User: The target is YbeY, an endoribonuclease from Actinomycetota, and the binder is a 63-residue minibinder.

Target sequence: MTIEITNRSGQLVPSDKCLSLLTYAYGKLELHPDCDLNLTFIDDKEMQELHIKWMDLPGSTDVLSFPMDMPESGDDPVTLGDIVISPRFAEDQATKAGHSINHEIFILATHGLLHILGYDHEDIEDEGVMFALQETIVSEWEEMQ

Starting binder: QLRLAVVHRDRERNVFYVFLSDGGSLSAKRFTPRELRAYLARQGIEFGSLRWDPEDRAVIYVR

This is the structural model for those sequences.
């Protein structure tokens, strides 16, 4: 099993579509198909607890990502890391953006994968590259659905 | 503007994780000791200035 999706949030989430999206993203990003990735949906209480654990401050977030191994080549699969999403907080972001909750979750899952791979937005150029790639992956996949 | 980040030290694996909040997302980056020193230097932070709490965490502020 390469991409594992677990839902502990108590909400209905688009697990099958997230699996399809992340599988598409693997191909687009030229990742070994046997790289392991975990996506877990948790409730807002558990996300608040994780925020305190890792930031030592009260607060919350809609997505949290943990990198593990960095892929060096396409020859050997690695464990990429964990992505954790709060559908409750994703719902708030979807309302602000004028999206469906499912679309917001697709954005967050892709965003988390890109962070695990070392894309970030430390400066304006890196930010533009990451967000353009995120948009490309999600929009191409959605056009195929 | 400076952003709060938390450095976690994993003594067993001799690695560090830097957690940074960015626009409602929280992400970690994994560093070897050499990589962390280089990262901190780019932020104007000396590794020796870090103050570790009993949970092996240190707070820094980054750009």
């Amino acid at each position: 099993m390469t991409i594992e999706i677990t839902n502990r949030s108590g909400q209905l989430v688009p697990s099958d579509k997230c699996l399809s999206l992340l599988t598409y993203a693997y191909g687009k990003l030229e990742l070994h198909p046997d790289c392991d990735l975990n996506l877990t949906f948790i409730d807002d209480k558990e996300m608040q607890e994780l925020h305190i654990k890792w930031m030592d401050l009260p607060g919350s977030t809609d997505v949290l990502s943990f990198p593990m191994d960095m892929p060096e080549s396409g020859d050997d699969p690695v464990t990429l890391g964990d992505i954790v999403i709060s559908p409750r907080f994703a719902e708030d972001q979807a309302t602000k953006a004028g999206h469906s909750i499912n679309h917001e979750i697709f954005i967050l899952a892709t965003h988390g994968l890109l962070h695990i791979l070392g894309y970030d937005h430390e400066d304006i150029e890196d930010e533009g590259v990451m967000f353009a790639l995120q948009e490309t992956i999600v929009s191409e996949w959605e056009e195929m659905q | 503007q400076l952003r709060l980040a938390v450095v976690h030290r994993d003594r067993e694996r001799n690695v560090f994780y830097v957690f940074l909040s960015d626009g409602g997302s929280l992400s970690a980056k994994r560093f070897t000791p050499r990589e962390l020193r280089a990262y901190l230097a780019r932020q104007g932070i000396e590794f020796g200035s870090l103050r570790w709490d009993p949970e092996d965490r240190a707070v820094i502020y980054v750009r």

What is the site like?

Advisor: All structures and binding outcomes here are computed rather than measured. The binder's third strand pairs with a target strand at Val63 and Ser65. On one side, the target offers a largely hydrophobic patch of Trp54, Met55, Leu64 and Phe66. On the other is a more polar one with His115, Asp120, His121 and Glu122.

User: What do the binder mutations Ala28Met and Lys29Leu do as a first step?

Advisor: The variant is predicted to bind far worse, so the start remains the baseline. In the third strand, Ala28 pairs with the backbone of target Ser65, and Lys29 forms salt bridges with target Asp120 and Glu122. The variant cannot be placed reliably on the target. Added bulk, lost charge or both could be responsible.

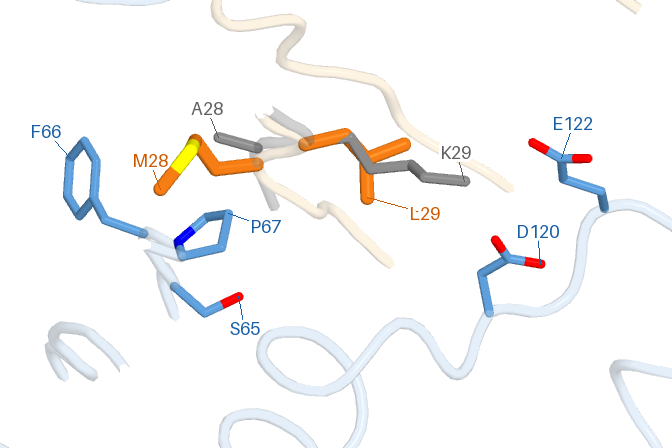
Ala28Met and Lys29Leu, overlaid on the earlier pose, with old side chains gray, new ones orange, and target residues including Ser65, Asp120 and Glu122 blue. Dashes in these pictures mark polar contacts in a single prediction; the discussion ignores those that don't recur across predictions.

User: What about Ser21Glu with Ser27Leu?

Advisor: This pair is expected to enhance affinity and becomes the baseline. Ser21, in the second strand, has no steady partner, whereas the longer glutamate hydrogen-bonds to target His51. In the third strand, leucine rests against target His115 as serine does, but offers more nonpolar surface. Either mutation could supply the gain.

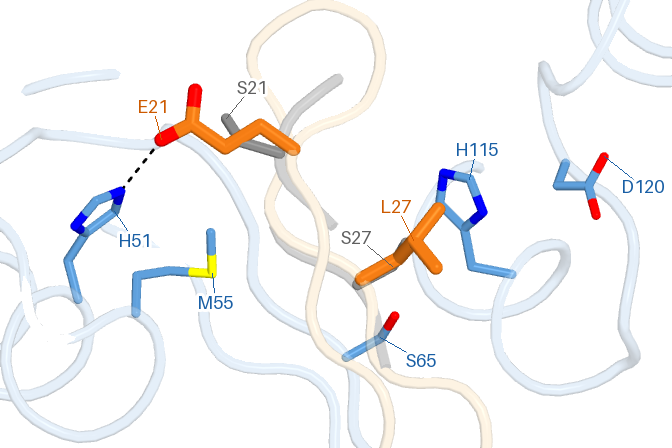
Ser21Glu and Ser27Leu with target His51, Met55 and His115.

User: And Leu4Arg?

Advisor: It is predicted to bind better and is carried forward. Leu4, in the first strand, only grazes target Met55 and Leu57. Arginine lies against Leu57 and hydrogen-bonds to the Met55 backbone, so a long side chain with a donor at its tip seems to suit this edge.

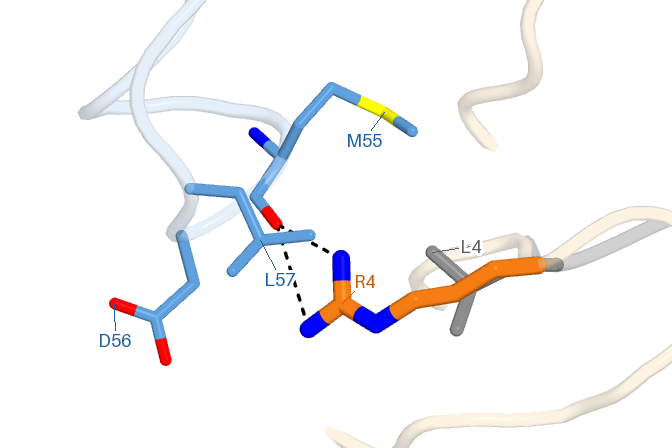
Leu4Arg beside target Met55, Asp56 and Leu57.

User: How do His8Arg and Leu26Phe fare together?

Advisor: They are expected to reduce affinity sharply, and the baseline stands. His8, in the first strand, touches target Trp54 and hydrogen-bonds to its backbone. Leu26, in the pairing strand, nestles among target His51, Met55, Thr61 and Leu64. With both enlarged, no dependable arrangement of the complex emerges, and this step cannot separate their effects.

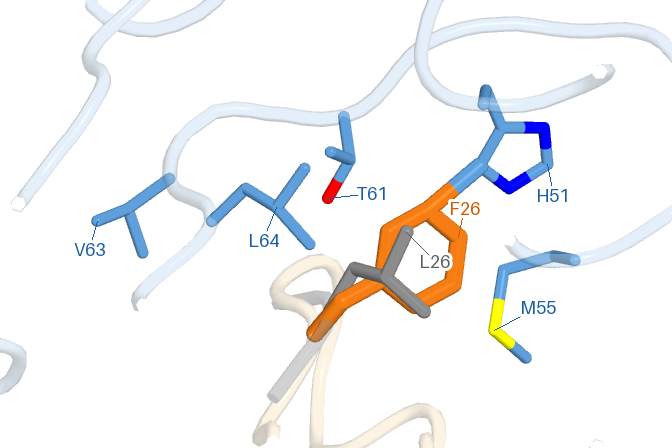
Leu26Phe among target His51, Met55, Thr61 and Leu64.

User: What happens with Asp22Phe and Gly24His?

Advisor: This design is predicted to bind better and takes over as the baseline. Binder position 22 trades hydrogen bonds to target His115 and His121 for ring packing against His121 and Glu122. In the binder's loop, Gly24 has a backbone hydrogen bond to target Thr61, while histidine pairs with the Asp62 backbone and touches Asp62 and Gln93. The added packing may outweigh the lost bonds, though neither mutation can be credited alone.

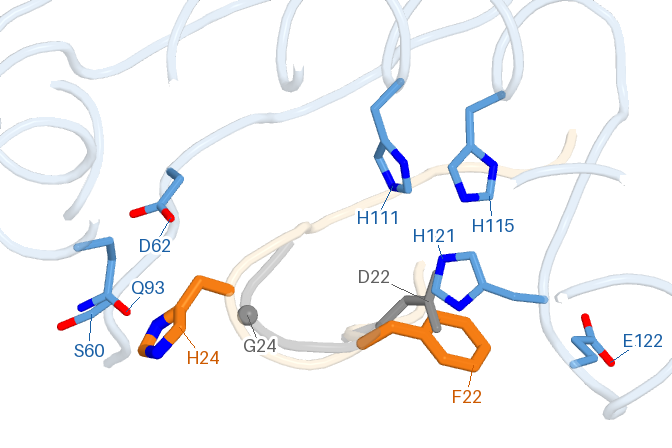
Asp22Phe and Gly24His with target Asp62, Gln93, His115, His121 and Glu122.

User: What about Arg4Asn plus Arg30Lys?

Advisor: The pair is predicted to bind worse, so both arginines stay. Asn4 hardly reaches target Met55 and Leu57 and loses the hydrogen bond. Lys30, in the third strand, still bonds to the backbone of target Met68 but gives up packing against Pro67 and Met68. Both losses plausibly contribute.

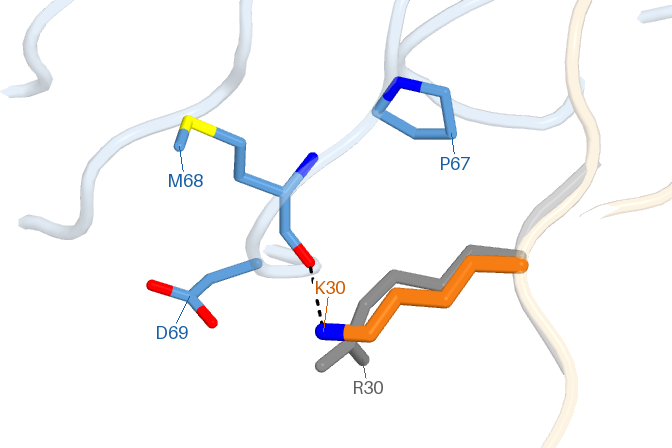
Arg30Lys near target Pro67, Met68 and Asp69.

User: What does His8Leu do?

Advisor: It is expected to reduce affinity greatly and is not kept. Leucine still touches target Trp54, but its side chain cannot hydrogen-bond to that residue's backbone. This suggests that hydrophobic contact alone is not enough here.

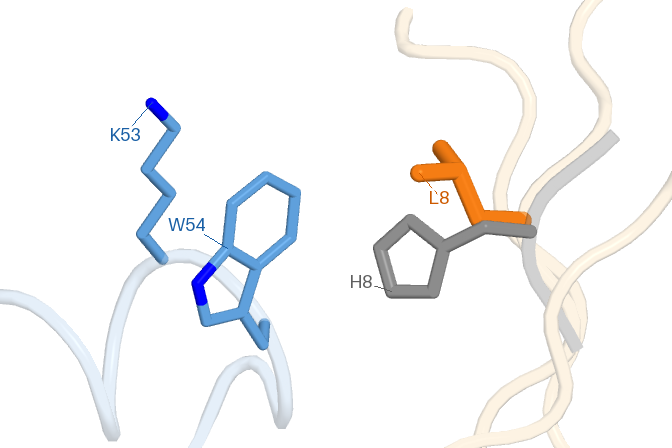
His8Leu beside target Lys53 and Trp54.

User: And Phe19Tyr?

Advisor: With tyrosine, the design is predicted to bind much worse, so Phe19 stays. Both rings reach from the second strand to target Trp54 and Phe66, but binder Leu26 now loses contact with target His51 and Thr61. The hydroxyl may be hard to accommodate in this nonpolar patch, disturbing the packing nearby.

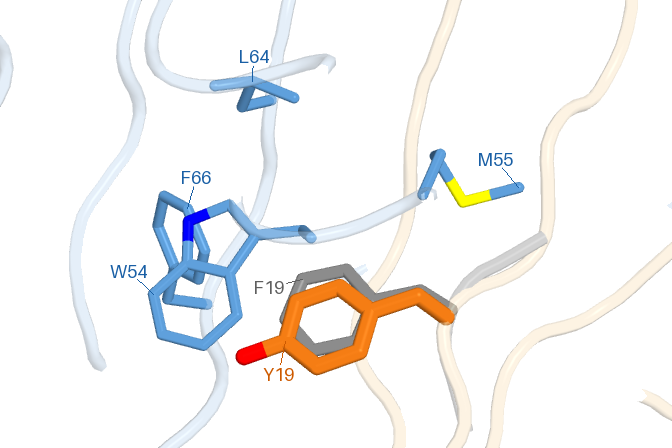
Phe19Tyr with target Trp54, Met55, Leu64 and Phe66.

User: How does Leu26Phe fare alone?

Advisor: It is predicted to bind far worse, and leucine remains. Phenylalanine keeps the strand pairing and the same target neighbors, His51, Met55, Thr61 and Leu64, so the contacts do not explain the drop. A rigid ring may fit this space less well than a branched chain.

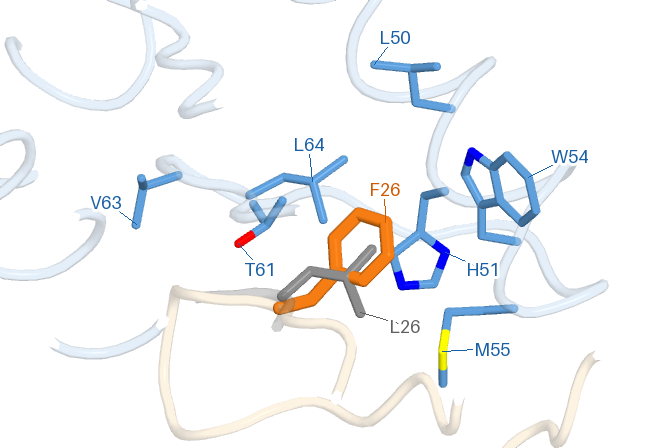
Leu26Phe with target His51, Trp54, Met55, Thr61 and Leu64.

User: What about Leu27Tyr?

Advisor: This mutation is expected to enhance affinity and joins the baseline. Leucine touches only target His115, while tyrosine also lies against Asp120 and His121 and hydrogen-bonds to Asp120. A ring with a polar tip appears well matched to these histidines and their acidic neighbor. Binder Phe22 also gains contact with target Phe131, while losing Glu122.

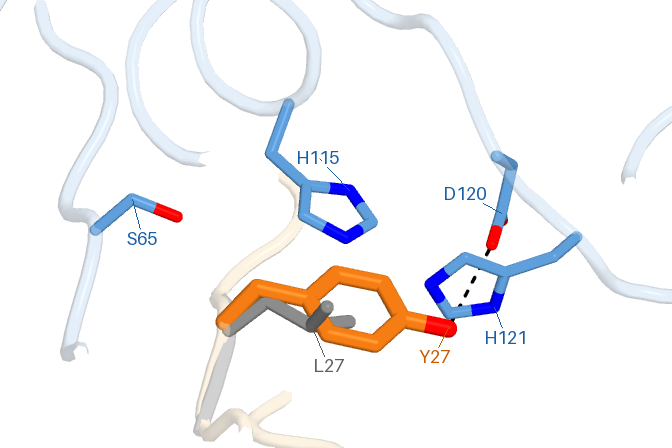
Leu27Tyr with target His115, Asp120 and His121.

User: What does His8Ile give?

Advisor: A design that is predicted to bind worse, so His8 is retained. Like leucine, isoleucine keeps contact with target Trp54 without bonding to its backbone. Two nonpolar replacements now point to the value of that hydrogen bond.

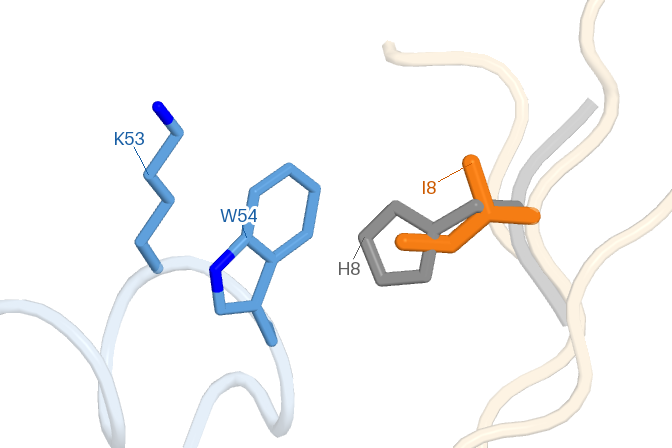
His8Ile beside target Lys53 and Trp54.

User: And Lys29Arg?

Advisor: Predicted affinity is about the same, and the baseline keeps lysine. Lys29 here forms a salt bridge with target Asp120, and arginine bridges to both Asp120 and Glu122. The extra bridge brings no clear benefit, perhaps because either positive charge already complements this acidic loop.

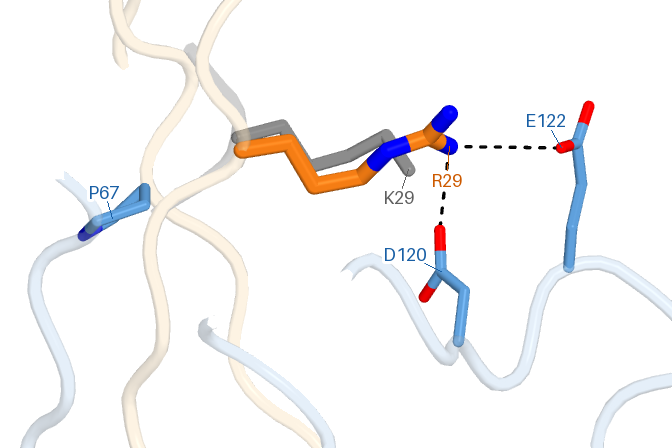
Lys29Arg near target Pro67, Asp120 and Glu122.

User: What happens with Leu26Tyr?

Advisor: It is expected to reduce affinity and is set aside. Tyrosine keeps leucine's contacts with target Met55, Thr61 and Leu64, adds Met47 and His51, and hydrogen-bonds to the His51 backbone. More contacts need not mean a better fit: as with phenylalanine, the ring may be too bulky.

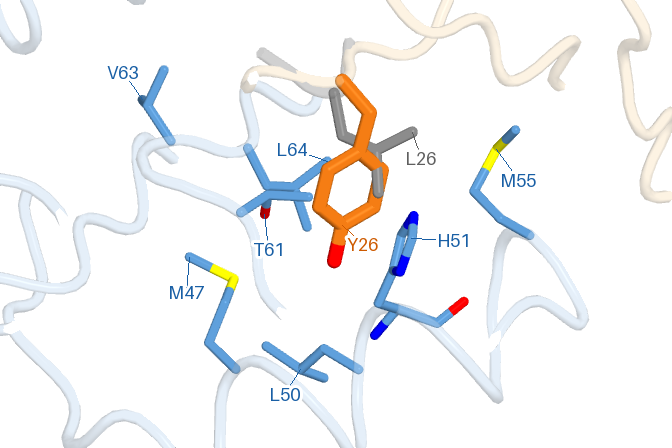
Leu26Tyr among target Met47, His51, Met55, Thr61 and Leu64.

User: How about Ala28Leu?

Advisor: The variant is predicted to bind much worse, so alanine stays. Leucine reaches target Phe66 and Pro67, but the backbone hydrogen bond with Ser65 disappears, as does the bond from binder Tyr27 to target Asp120. A larger side chain probably pushes the paired strands apart, which would also fit the earlier step containing Ala28Met.

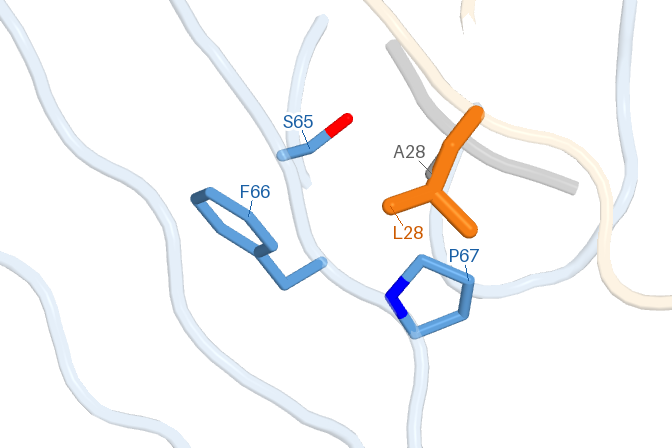
Ala28Leu beside target Ser65, Phe66 and Pro67.

User: What does His24Asn do?

Advisor: It leaves expected affinity essentially unchanged, and His24 remains. Asparagine preserves the backbone pairing with target Asp62 and the contact with Phe89, loses Gln93, and adds a backbone hydrogen bond to Thr61. These small exchanges may cancel out.

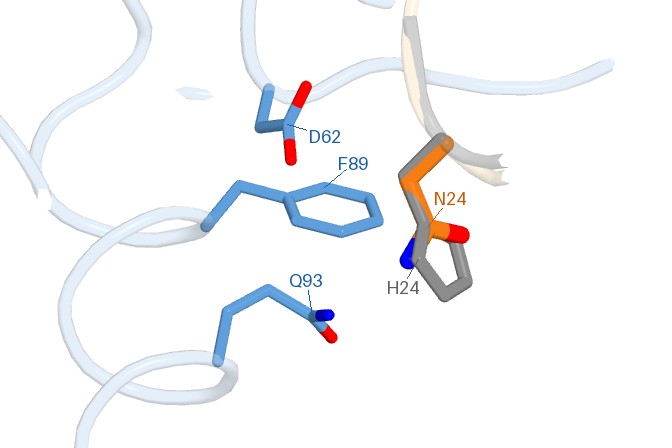
His24Asn with target Asp62, Phe89 and Gln93.

User: And Phe22Asp with Arg51Glu?

Advisor: Together they are predicted to bind about as well as the baseline, which stays as it is. Phe22 rests against target His121 and Phe131, whereas aspartate keeps the His121 contact and hydrogen-bonds to His111, His115 and His121. Binder loop position 51 has no steady target partner either way. Polar bonding seems able to replace ring packing at position 22, although that mutation is not tested alone.

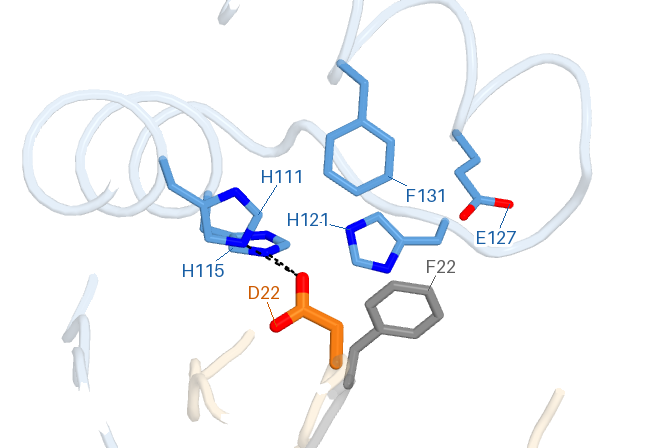
Phe22Asp with target His111, His115, His121 and Phe131.

User: What about Phe19Ile with Leu26Tyr?

Advisor: The combination is expected to reduce affinity severely and is not adopted. Ile19 keeps target Trp54 and gains Met55 but loses Leu64 and Phe66. Tyr26 hydrogen-bonds to target His51, while binder Glu21 loses its own bond to that residue. Since Leu26Tyr alone costs less on the same baseline, removing the Phe19 ring probably adds to the damage.

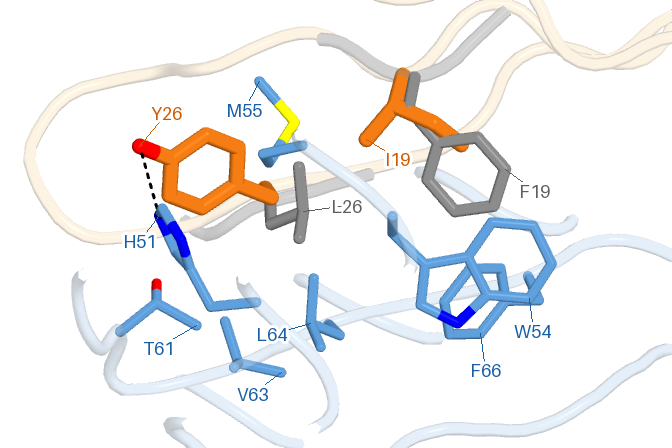
Phe19Ile and Leu26Tyr with target His51, Trp54, Met55, Leu64 and Phe66.

User: Which design comes out best overall?

Advisor: The one carrying Leu4Arg, Ser21Glu, Asp22Phe, Gly24His and Ser27Tyr relative to the start. It is predicted to bind far better than the starting binder, and its interface is modelled with confidence.

Its sequence: QLRRAVVHRDRERNVFYVFLEFGHSLYAKRFTPRELRAYLARQGIEFGSLRWDPEDRAVIYVR

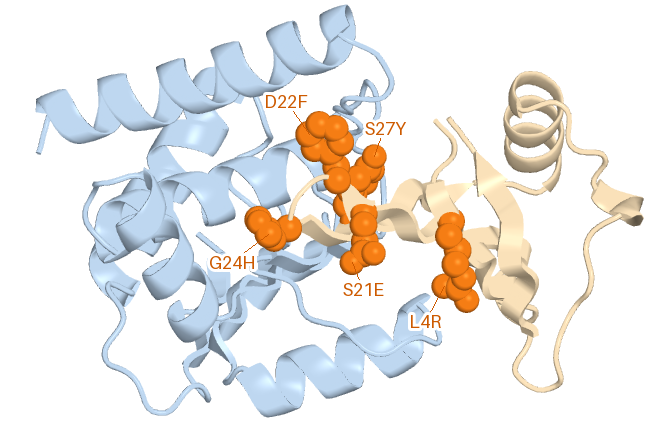
The whole final complex, with the target pale blue, the binder pale orange, and side chains that differ from the start as orange spheres.

User: So what does this target want from a binder?

Advisor: The predictions favor a binder strand that pairs with target Val63 and Ser65, with leucine at position 26 and a small alanine at 28. Around the target's Trp54 patch, they favor phenylalanine at binder position 19 and a hydrogen-bonding histidine at 8.

Toward the target's histidines and acidic loop, they favor tyrosine at binder position 27 and accept lysine or arginine at 29. Arginine at 4 helps, apparently by reaching the target backbone. Binder Glu21 and Arg30 have support only from paired mutations. Position 24 accepts histidine or asparagine, and 22 appears to accept phenylalanine or aspartate.

On the binder, the predictions argue against aromatic rings at 26, bulk at 28, aliphatic side chains at 8 and a hydroxyl on the ring at 19. The gains come from adding contacts around this core while leaving its fit intact.